Substitutions in a minibinder against Marinobacter RNA 2',3'-cyclic phosphodiesterase

The target is the RNA 2',3'-cyclic phosphodiesterase from Marinobacter.

Target sequence: MQRLFFALEMPEPVREKLLRIKAPVAGARWQSDAQLHLTLLFLGNVPPETVPDISLALRELSLRQFDLHVCGLGCFGQPDTPRNLWAGVSPEAPLIALQAALKERLNHLGFSFEKRPFRPHITLARFKKQPGSVQWLLTEHGQDDFGVVPVRDFVLLQSTQGSRGSDYTVLERFPLIESP

Starting minibinder: QDELDEYFDSEEEREAFLRFYREDYVPGQAAAQGRSPDEFSYEKDPELFNFNLPHALDAYAQYQEEQQQ

In silico complex, binder last:
Amino acid sequence: MQRLFFALEMPEPVREKLLRIKAPVAGARWQSDAQLHLTLLFLGNVPPETVPDISLALRELSLRQFDLHVCGLGCFGQPDTPRNLWAGVSPEAPLIALQAALKERLNHLGFSFEKRPFRPHITLARFKKQPGSVQWLLTEHGQDDFGVVPVRDFVLLQSTQGSRGSDYTVLERFPLIESP
Amino acid sequence: QDELDEYFDSEEEREAFLRFYREDYVPGQAAAQGRSPDEFSYEKDPELFNFNLPHALDAYAQYQEEQQQ
């Protein structure tokens, strides 16, 4: 079984700016440079023999390239007791369309996905119990501009457990159609 | 031991998360593999549970926000 998900990679200039948000907050588990990404669709455990079928199903996608702006901070949970601190993205519509197209293609292979609305974001930190507040980060950096992500492709990532948390390996890269 | 003790102080919160995990988060993955949601528990598959856990915690935080609207 392989632990797989689809994601957008963050370019180095965006990653450098996102990493600057790291600060002393109790209980924070900050994402490393190599861990920063935008998750499109989580697959979970996948039999290795199914991966070629997934790859084939997605090579015929006809979705156009677009740019994302990474701007602002938010959190899941309350700012004084956060669960997740994240950077926001806009526009969301092309991301929602991309995820919906992935789900539709994979439903034909027998996959089934949660029905909760997609909330695109880039996780910066997750928090253990009794976390420190992130309110001051939201106040000071909540409107920061982290730059532009040219979305030219998306990737299938394999997750493995390393000594410093999850390690991600690109199994396949799926180009989007050039914009006029 | 699962890592839930790092994230939840009370048994009530822990049980609420585990109910969400079994009833809301994993059913799609389970169906795609022809498995029951119970097979995704820490007791049955600790590696799978731990792989899902950070993503399930994020989904749970979003779920809780929706319930408080």
């Amino acid at each position: 079984m392989q632990r797989l998900f689809f994601a957008l990679e963050m370019p180095e200039p965006v990653r450098e700016k996102l990493l600057r948000i790291k600060a002393p907050v109790a209980g924070a588990r900050w994402q490393s440079d190599a861990q920063l990404h935008l998750t499109l669709l989580f697959l979970g455990n996948v039999p290795p023999e199914t991966v070629p079928d997934i790859s084939l199903a997605l090579r015929e996608l006809s979705l156009r390239q677009f740019d994302l702006h990474v701007c602002g901070l938010g959190c899941f949970g309350q700012p004084d007791t956060p669960r997740n601190l994240w950077a926001g993205v806009s526009p969301e519509a092309p991301l929602i369309a991309l995820q919906a197209a992935l789900k539709e293609r994979l439903n034909h292979l027998g996959f089934s996905f949660e029905k909760r609305p997609f909330r695109p974001h880039i996780t910066l930190a997750r928090f253990k119990k009794q976390p420190g507040s992130v309110q001051w980060l939201l106040t000071e950096h909540g409107q920061d501009d982290f730059g532009v992500v040219p979305v030219r492709d998306f990737v299938l990532l394999q997750s493995t457990q390393g000594s410093r948390g999850s390690d991600y390996t690109v199994l396949e890269r799926f180009p989007l159609i050039e914009s006029p | 031991q699962d890592e839930l003790d790092e994230y939840f102080d009370s048994e009530e919160e822990r049980e609420a998360f585990l109910r969400f995990y079994r009833e809301d988060y994993v059913p799609g993955q389970a169906a795609a593999q022809g498995r029951s949601p119970d097979e995704f528990s820490y007791e049955k598959d600790p590696e799978l549970f731990n792989f899902n856990l950070p993503h399930a915690l994020d989904a749970y935080a979003q779920y809780q926000e929706e319930q408080q609207q």

All structures and binding outcomes here are computed predictions, and none comes from an experiment.

Round 1 applies D24H/D45Y to the starting design, and predicted affinity falls. Binder D24, in helix 1, forms a salt bridge with target R116 while lying near the like charge of target E114, and binder D45, in a loop, only grazes target N45. Histidine removes the negative charge behind that bridge, but the variant cannot be placed reliably on the target, so its contacts offer no explanation. The starting design remains the running best.

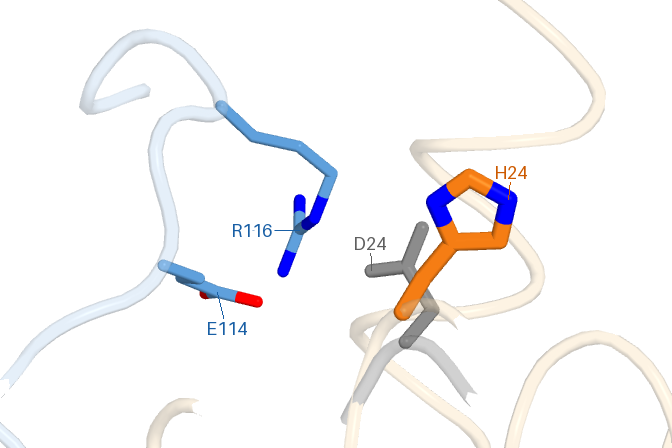
D24H beside target E114 and R116, with the old side chain in gray, the new one in orange and target residues in blue. These views use one predicted model apiece and draw its polar contacts as dashes; a bond that most other predictions lack is treated as absent in the text.

Round 2 makes P27A/A31R, and predicted affinity rises sharply. Both positions are in helix 1, and neither holds a lasting contact with the target before or after. Elsewhere, binder F51 gains packing against target F5, and binder D58 against target N84. The binder loses the salt bridge from its D9 to target K129, along with the packing of its Q29 and A32 against target F42 and F111.

The effect appears to be indirect. Proline disrupts a helix's backbone hydrogen bonds and alanine favors them, so a more regular helix 1 may seat the binder better, although the two substitutions cannot be credited separately. P27A/A31R is carried forward as the running best.

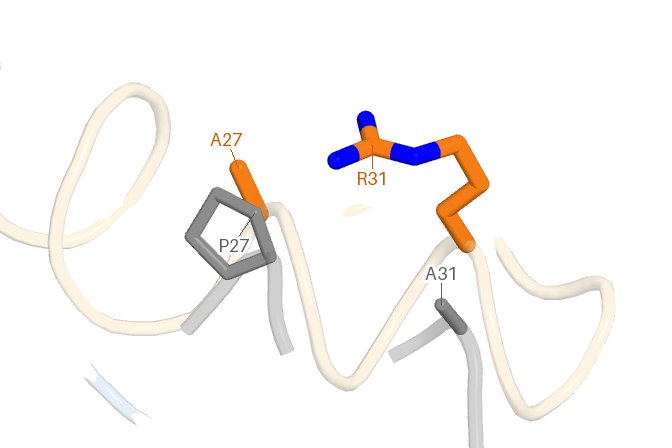
P27A and A31R, with no target residue near enough to be drawn.

Round 3 tries F20Y/Q64A, which is predicted to weaken binding greatly. In helix 1, binder F20 rests against target R116, whereas the tyrosine hydrogen-bonds to target E114. Binder position 64, in helix 2, goes from no stable contact to a faint one with target R83. Despite gains such as a salt bridge from binder E13 to target R83, binder D24 loses its bridge to target R116 and binder Y7 its backbone hydrogen bond to target R83. The added hydroxyl may pull helix 1 into a poorer arrangement. Neither substitution is kept.

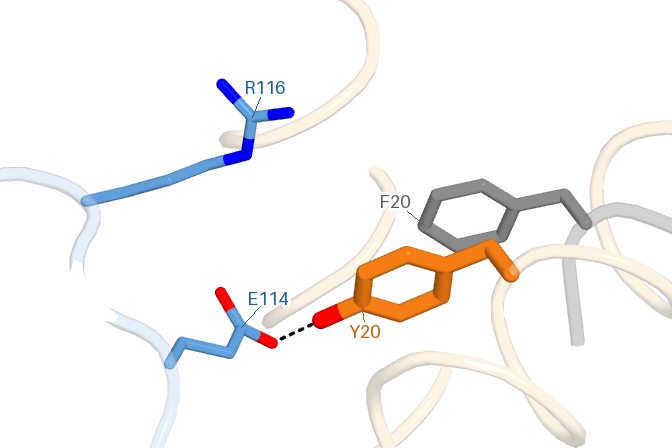
F20Y with target E114 and R116.

With Y7M/Q29P in round 4, computed binding is about unchanged. Binder Y7, in the N-terminal loop, hydrogen-bonds to target R29, has a backbone hydrogen bond with target R83, and lies against target F127 and K128. Methionine retains only the F127 contact. In helix 1, the new proline sits more closely against target S112 than the glutamine does, and binder Q62 picks up contacts with target R116 and P117. These gains may offset the losses in the loop. The running best stays as it is.

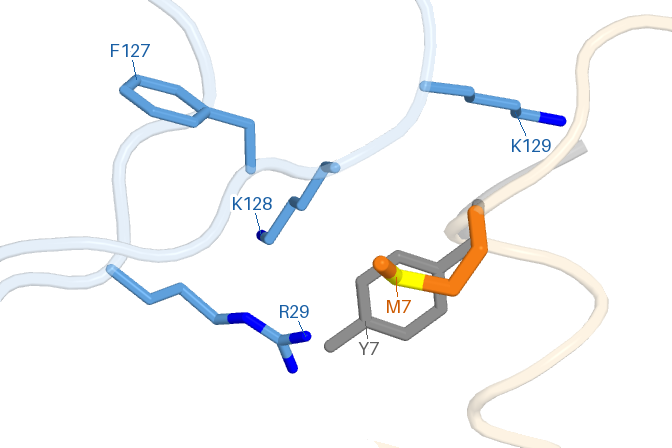
Y7M among target R29, F127, K128 and K129.

Round 5 puts D5W/F8W into the N-terminal loop, and computed binding goes down. Binder D5 has a backbone hydrogen bond to target K129, while binder F8 only skims target R83 and K129. In the variant that hydrogen bond is gone and both tryptophans merely brush K129, though binder D9 regains its salt bridge to that lysine. The large rings seem to find nowhere to bury themselves on this charged surface, and the pair is dropped.

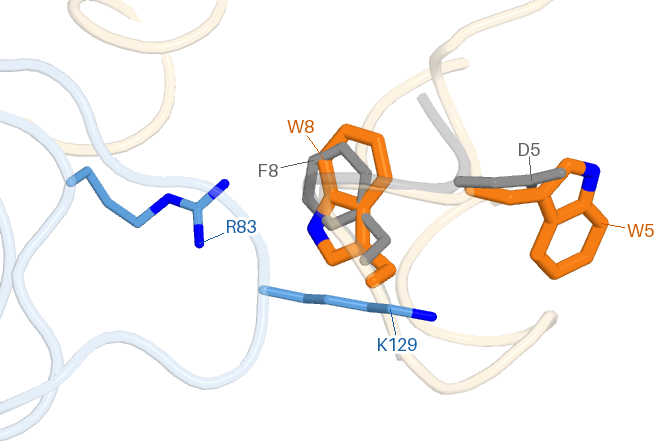
D5W and F8W near target R83 and K129.

Round 6 introduces R35V/P54K, and the design is far less likely to bind, by the model. Binder position 35, in a loop, has no persistent target contact with either side chain. In helix 2, P54 lies against target R126. The lysine keeps that contact and adds a hydrogen bond to target S166, while binder D58 loses its packing against target N84. These modest changes do not explain so large a fall. A positive charge beside the target arginine may be costly, or valine may alter the binder's loop. Both substitutions are discarded.

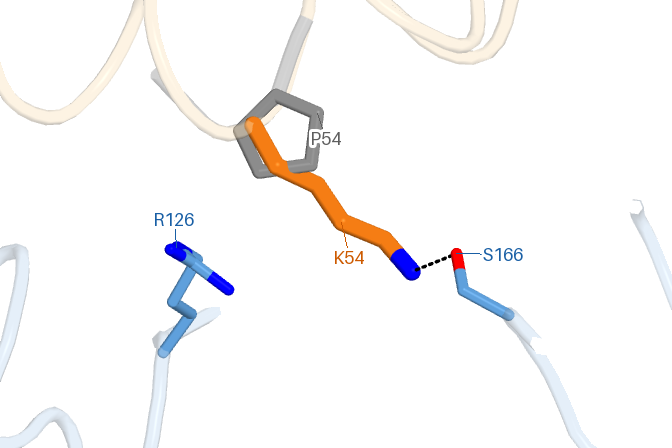
P54K with target R126 and S166.

In round 7, D9Q/D58E lowers predicted affinity. Binder D58, in helix 2, sits against target F76 and N84, hydrogen-bonds to N84 and forms a salt bridge with target R126. Glutamate keeps all of this except the N84 packing, and its extra reach adds hydrogen bonds to target H121 and T123. In the binder's loop, Q9 stays against target K129 and Q130 but lacks the aspartate's hydrogen bond to Q130, and Y7 loses its hydrogen bond to target R29. The cost could lie in the loop or in the fit of the longer acid, and the new hydrogen bonds do not appear to repay it. The running best is unchanged.

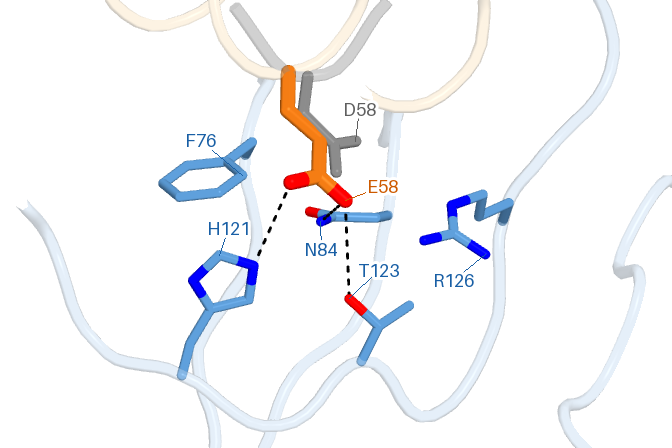
D58E among target F76, N84, H121, T123 and R126.

Round 8 changes helix 2 with H55Y/Q62E, and computed binding goes down steeply. In the running best, binder H55 leans on target F42, and binder Q62 on target F76 and R119. An aromatic ring beside a phenylalanine and an acid beside an arginine both look reasonable, yet the model finds no dependable placement for the variant. There are therefore no new contacts to show which substitution is responsible, and neither goes forward.

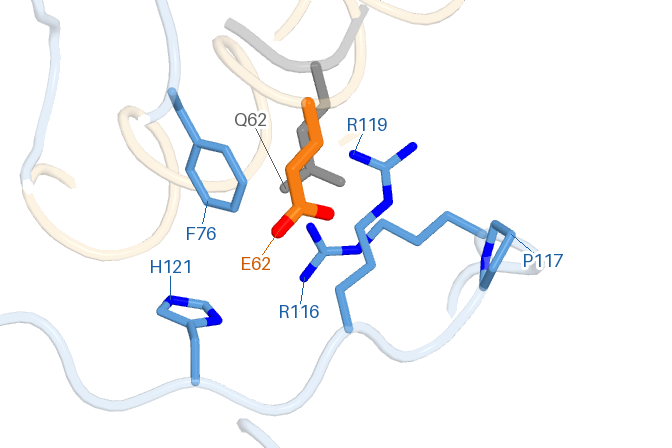
Q62E with target F76, R116, P117, R119 and H121.

Round 9 tests G28Y/A61E, which is predicted to weaken binding. In helix 1, the tyrosine lies against target S112 and K115, where glycine hardly reaches S112. In helix 2, the glutamate preserves the alanine's contacts with target F76 and R83 and adds a salt bridge to R83. Nearby, binder Q62 gives up target F76 and meets target R116. Both new side chains gain contacts, so the cause is unclear, but extra bulk at position 61 may shift helix 2. The pair is set aside.

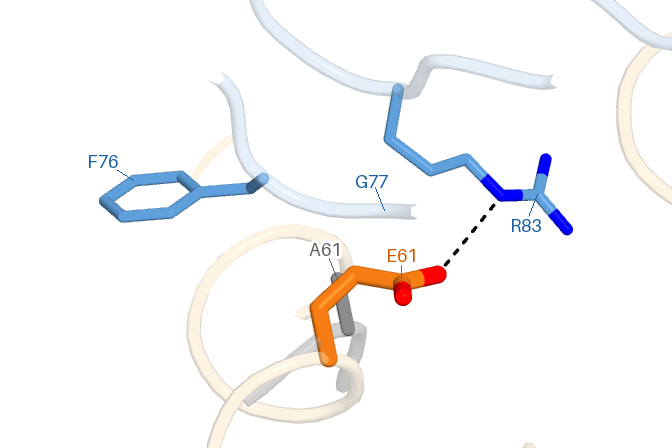
A61E next to target F76, G77 and R83.

Round 10 brings D24N/H55D, and predicted affinity falls a long way. The asparagine touches target E114 without the aspartate's charge repulsion, but forfeits the salt bridge to target R116. At binder position 55, aspartate trades the histidine's packing against target F42 for glancing contacts. Binder E47 also loses its salt bridge to target R3, and binder F51 its contact with target F5. A short acid probably covers F42 poorly and may be repelled by target E114. The running best stands.

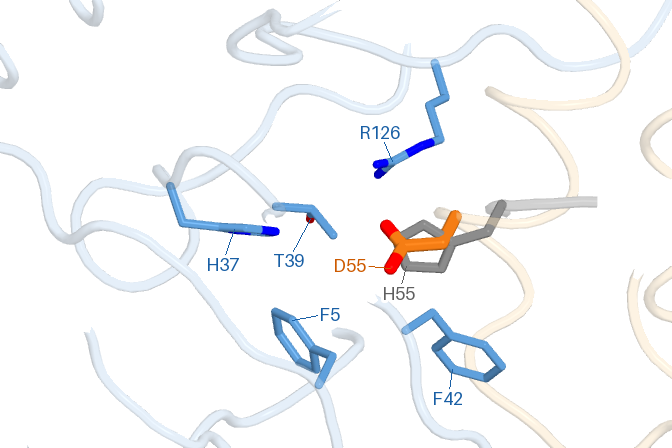
H55D among target F5, H37, T39, F42 and R126.

After A61Y/Y63Q in round 11, the design is less likely to bind, by the model. The new tyrosine at binder position 61 contacts and hydrogen-bonds to target R83 but lacks the alanine's contact with target F76. Position 63, also in helix 2, stays at the fringe of target R116. Further off, binder E6 switches its salt bridge from target R29 to K128, and binder D9 loses its hydrogen bond to target Q130. Together with round 9, this suggests that position 61 suits a small residue, though neither round changes it alone. Neither substitution is retained.

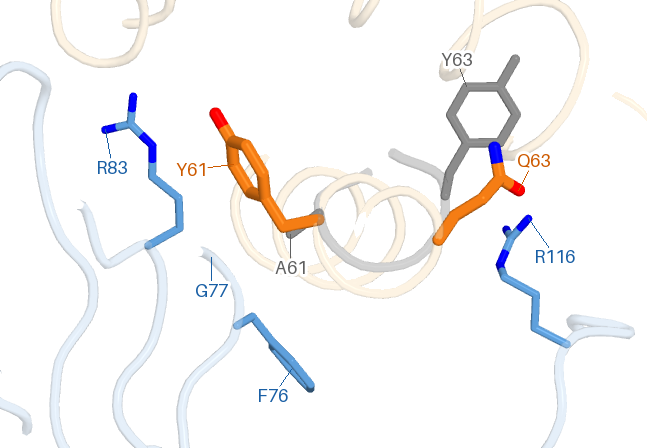
A61Y and Y63Q with target F76, G77, R83 and R116.

Round 12 makes E47D/Y63V, and computed binding goes down. Binder E47, early in helix 2, forms a salt bridge with target R3 that aspartate, one carbon shorter, does not maintain. Binder F51 also loses contact with target F5. The valine settles against target R116 and binder Q68 gains a hydrogen bond to target Q78, but these gains late in the helix apparently do not make up for loosening its start. The running best is still the design from round 2.

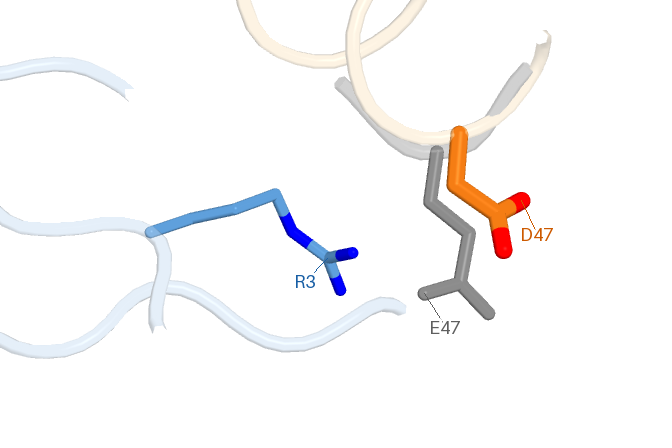
E47D beside target R3.

Round 13 tries Y25I/H55R, which is predicted to strengthen binding. Arginine at binder position 55 keeps the histidine's packing against target F42 and adds a salt bridge to target E114. In helix 1, Y25 has only marginal contact with these two target residues, and isoleucine just grazes E114. Binder D24 no longer sits by that like charge and loses its salt bridge to target R116, which now pairs with binder E66.

Arginine plausibly suits this spot because it can lie along an aromatic ring while carrying a positive charge to an acid, a combination that neither tyrosine nor aspartate offers. The smaller residue at position 25 may also help by making room. Y25I/H55R joins P27A/A31R in the running best.

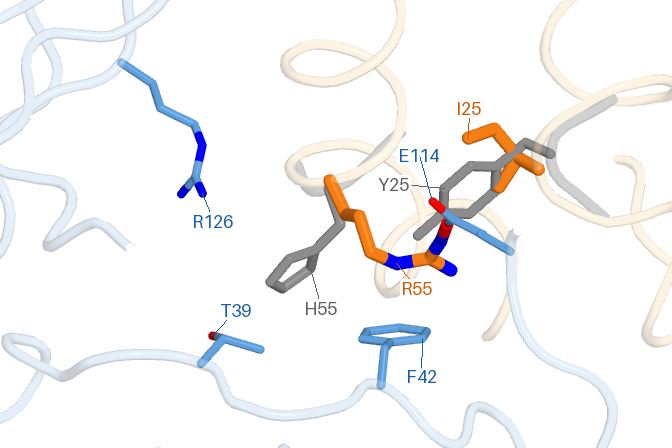
H55R and Y25I with target T39, F42, E114 and R126.

In round 14, E6K/A59I sends predicted affinity sharply down. Binder E6, in the N-terminal loop, forms salt bridges with target R29 and K128. Lysine keeps the backbone-to-backbone hydrogen bond with target K129 and still touches K128, but both bridges disappear. In helix 2, isoleucine makes only light contact with target E114 and R116, little more than alanine does. Hydrogen bonds from binder Q29 and D45 to target L43 and N45 are lost too. Charge reversal against a basic patch is a likely cause, though the bulkier isoleucine may contribute. The pair is dropped.

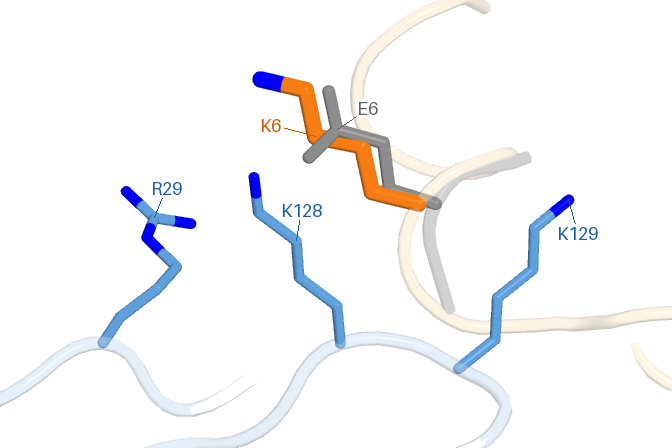
E6K near target R29, K128 and K129.

Round 15 applies E3D/D58R, leaving the design much less likely to bind, by the model. In the running best, binder E3 in the N-terminal loop forms a salt bridge with target R29, and binder D58 engages target F76, N84 and R126. The variant's position on the target is too uncertain for its contacts to be read. On chemical grounds, arginine would put a bulky positive group where an acid pairs with R126, and the shorter D3 might not reach R29. The running best does not change.

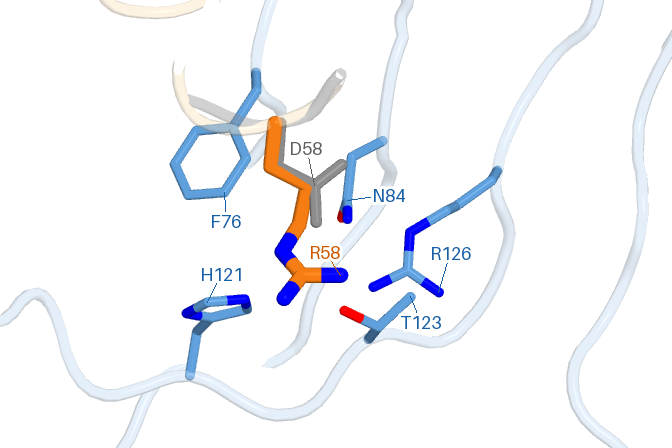
D58R overlaid on the earlier design's pose, with target F76, N84, H121, T123 and R126.

Round 16 tests E6D/Y7L, and predicted affinity stays about level. The binder loop keeps its backbone hydrogen bonds to target K129 and R83. It loses the salt bridges of its E3 and E6, as well as the tyrosine's hydrogen bond to target R29 and packing against target F127 and K128. The contacts do not explain why this costs so little. Possibly the backbone bonds and an overall negative charge are enough to hold the loop, which would also fit rounds 4 and 14. The substitutions are not carried forward.

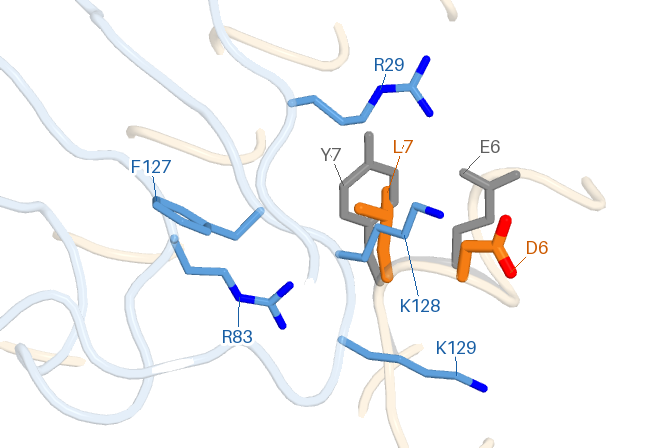
E6D and Y7L among target R29, R83, F127, K128 and K129.

With D9M/L57I in round 17, computed binding is essentially the same. Methionine exchanges the loop aspartate's hydrogen bond to target Q130 for packing against target K129 and Q130. In helix 2, isoleucine makes fuller contact with target R83 than leucine does. Meanwhile, binder E3 and Y7 lose their polar contacts with target R29, and Y7 its packing against target F127. Gains and losses seem to cancel, and the running best is retained.

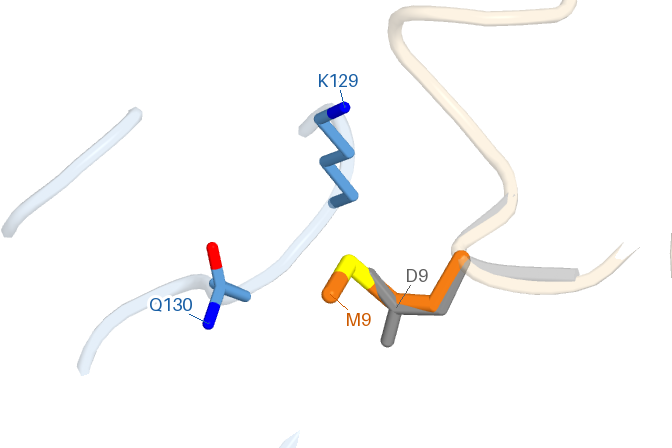
D9M beside target K129 and Q130.

The best design overall is the one from round 13. It carries Y25I/P27A/A31R/H55R, and its predicted affinity is far above that of the starting design.

Final minibinder: QDELDEYFDSEEEREAFLRFYREDIVAGQARAQGRSPDEFSYEKDPELFNFNLPRALDAYAQYQEEQQQ

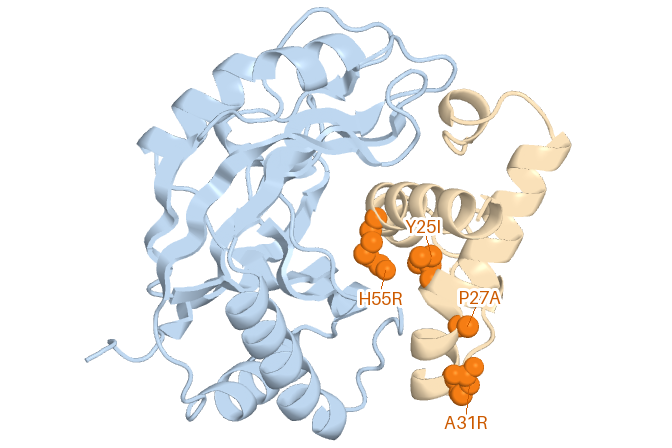
The final complex, with the target in pale blue, the binder in pale orange and the side chains of Y25I/P27A/A31R/H55R as orange spheres.

The predictions favor a largely acidic binder whose helix 2 covers the target's phenylalanines and pairs with the surrounding arginines. Binder F51, never substituted here, lays an aromatic ring against target F5, F42 and their neighbors. Binder E47, D58 and E66 pair with target R3, R126 and R116, respectively, and length seems to matter, with glutamate favored at 47 and aspartate at 58. Binder position 55 is the exception in charge: arginine, accompanied by I25, spans target F42 and E114. The favored design also keeps proline at 54, a small residue at 61 and glutamine at 62.

Outside helix 2, the predictions favor A27 with R31 in the binder's helix 1, although neither has a stable target contact. The N-terminal loop appears to need its backbone hydrogen bonds to target K129 and an acid at position 6, while tolerating methionine or leucine at 7 and methionine at 9. The changes to avoid are positive charge at binder positions 6, 54 and 58, aspartate or tyrosine at 55, tyrosine at 20, and added bulk at 5, 8 and 61. Every substitution comes with a partner, so each of these single-position preferences is an inference.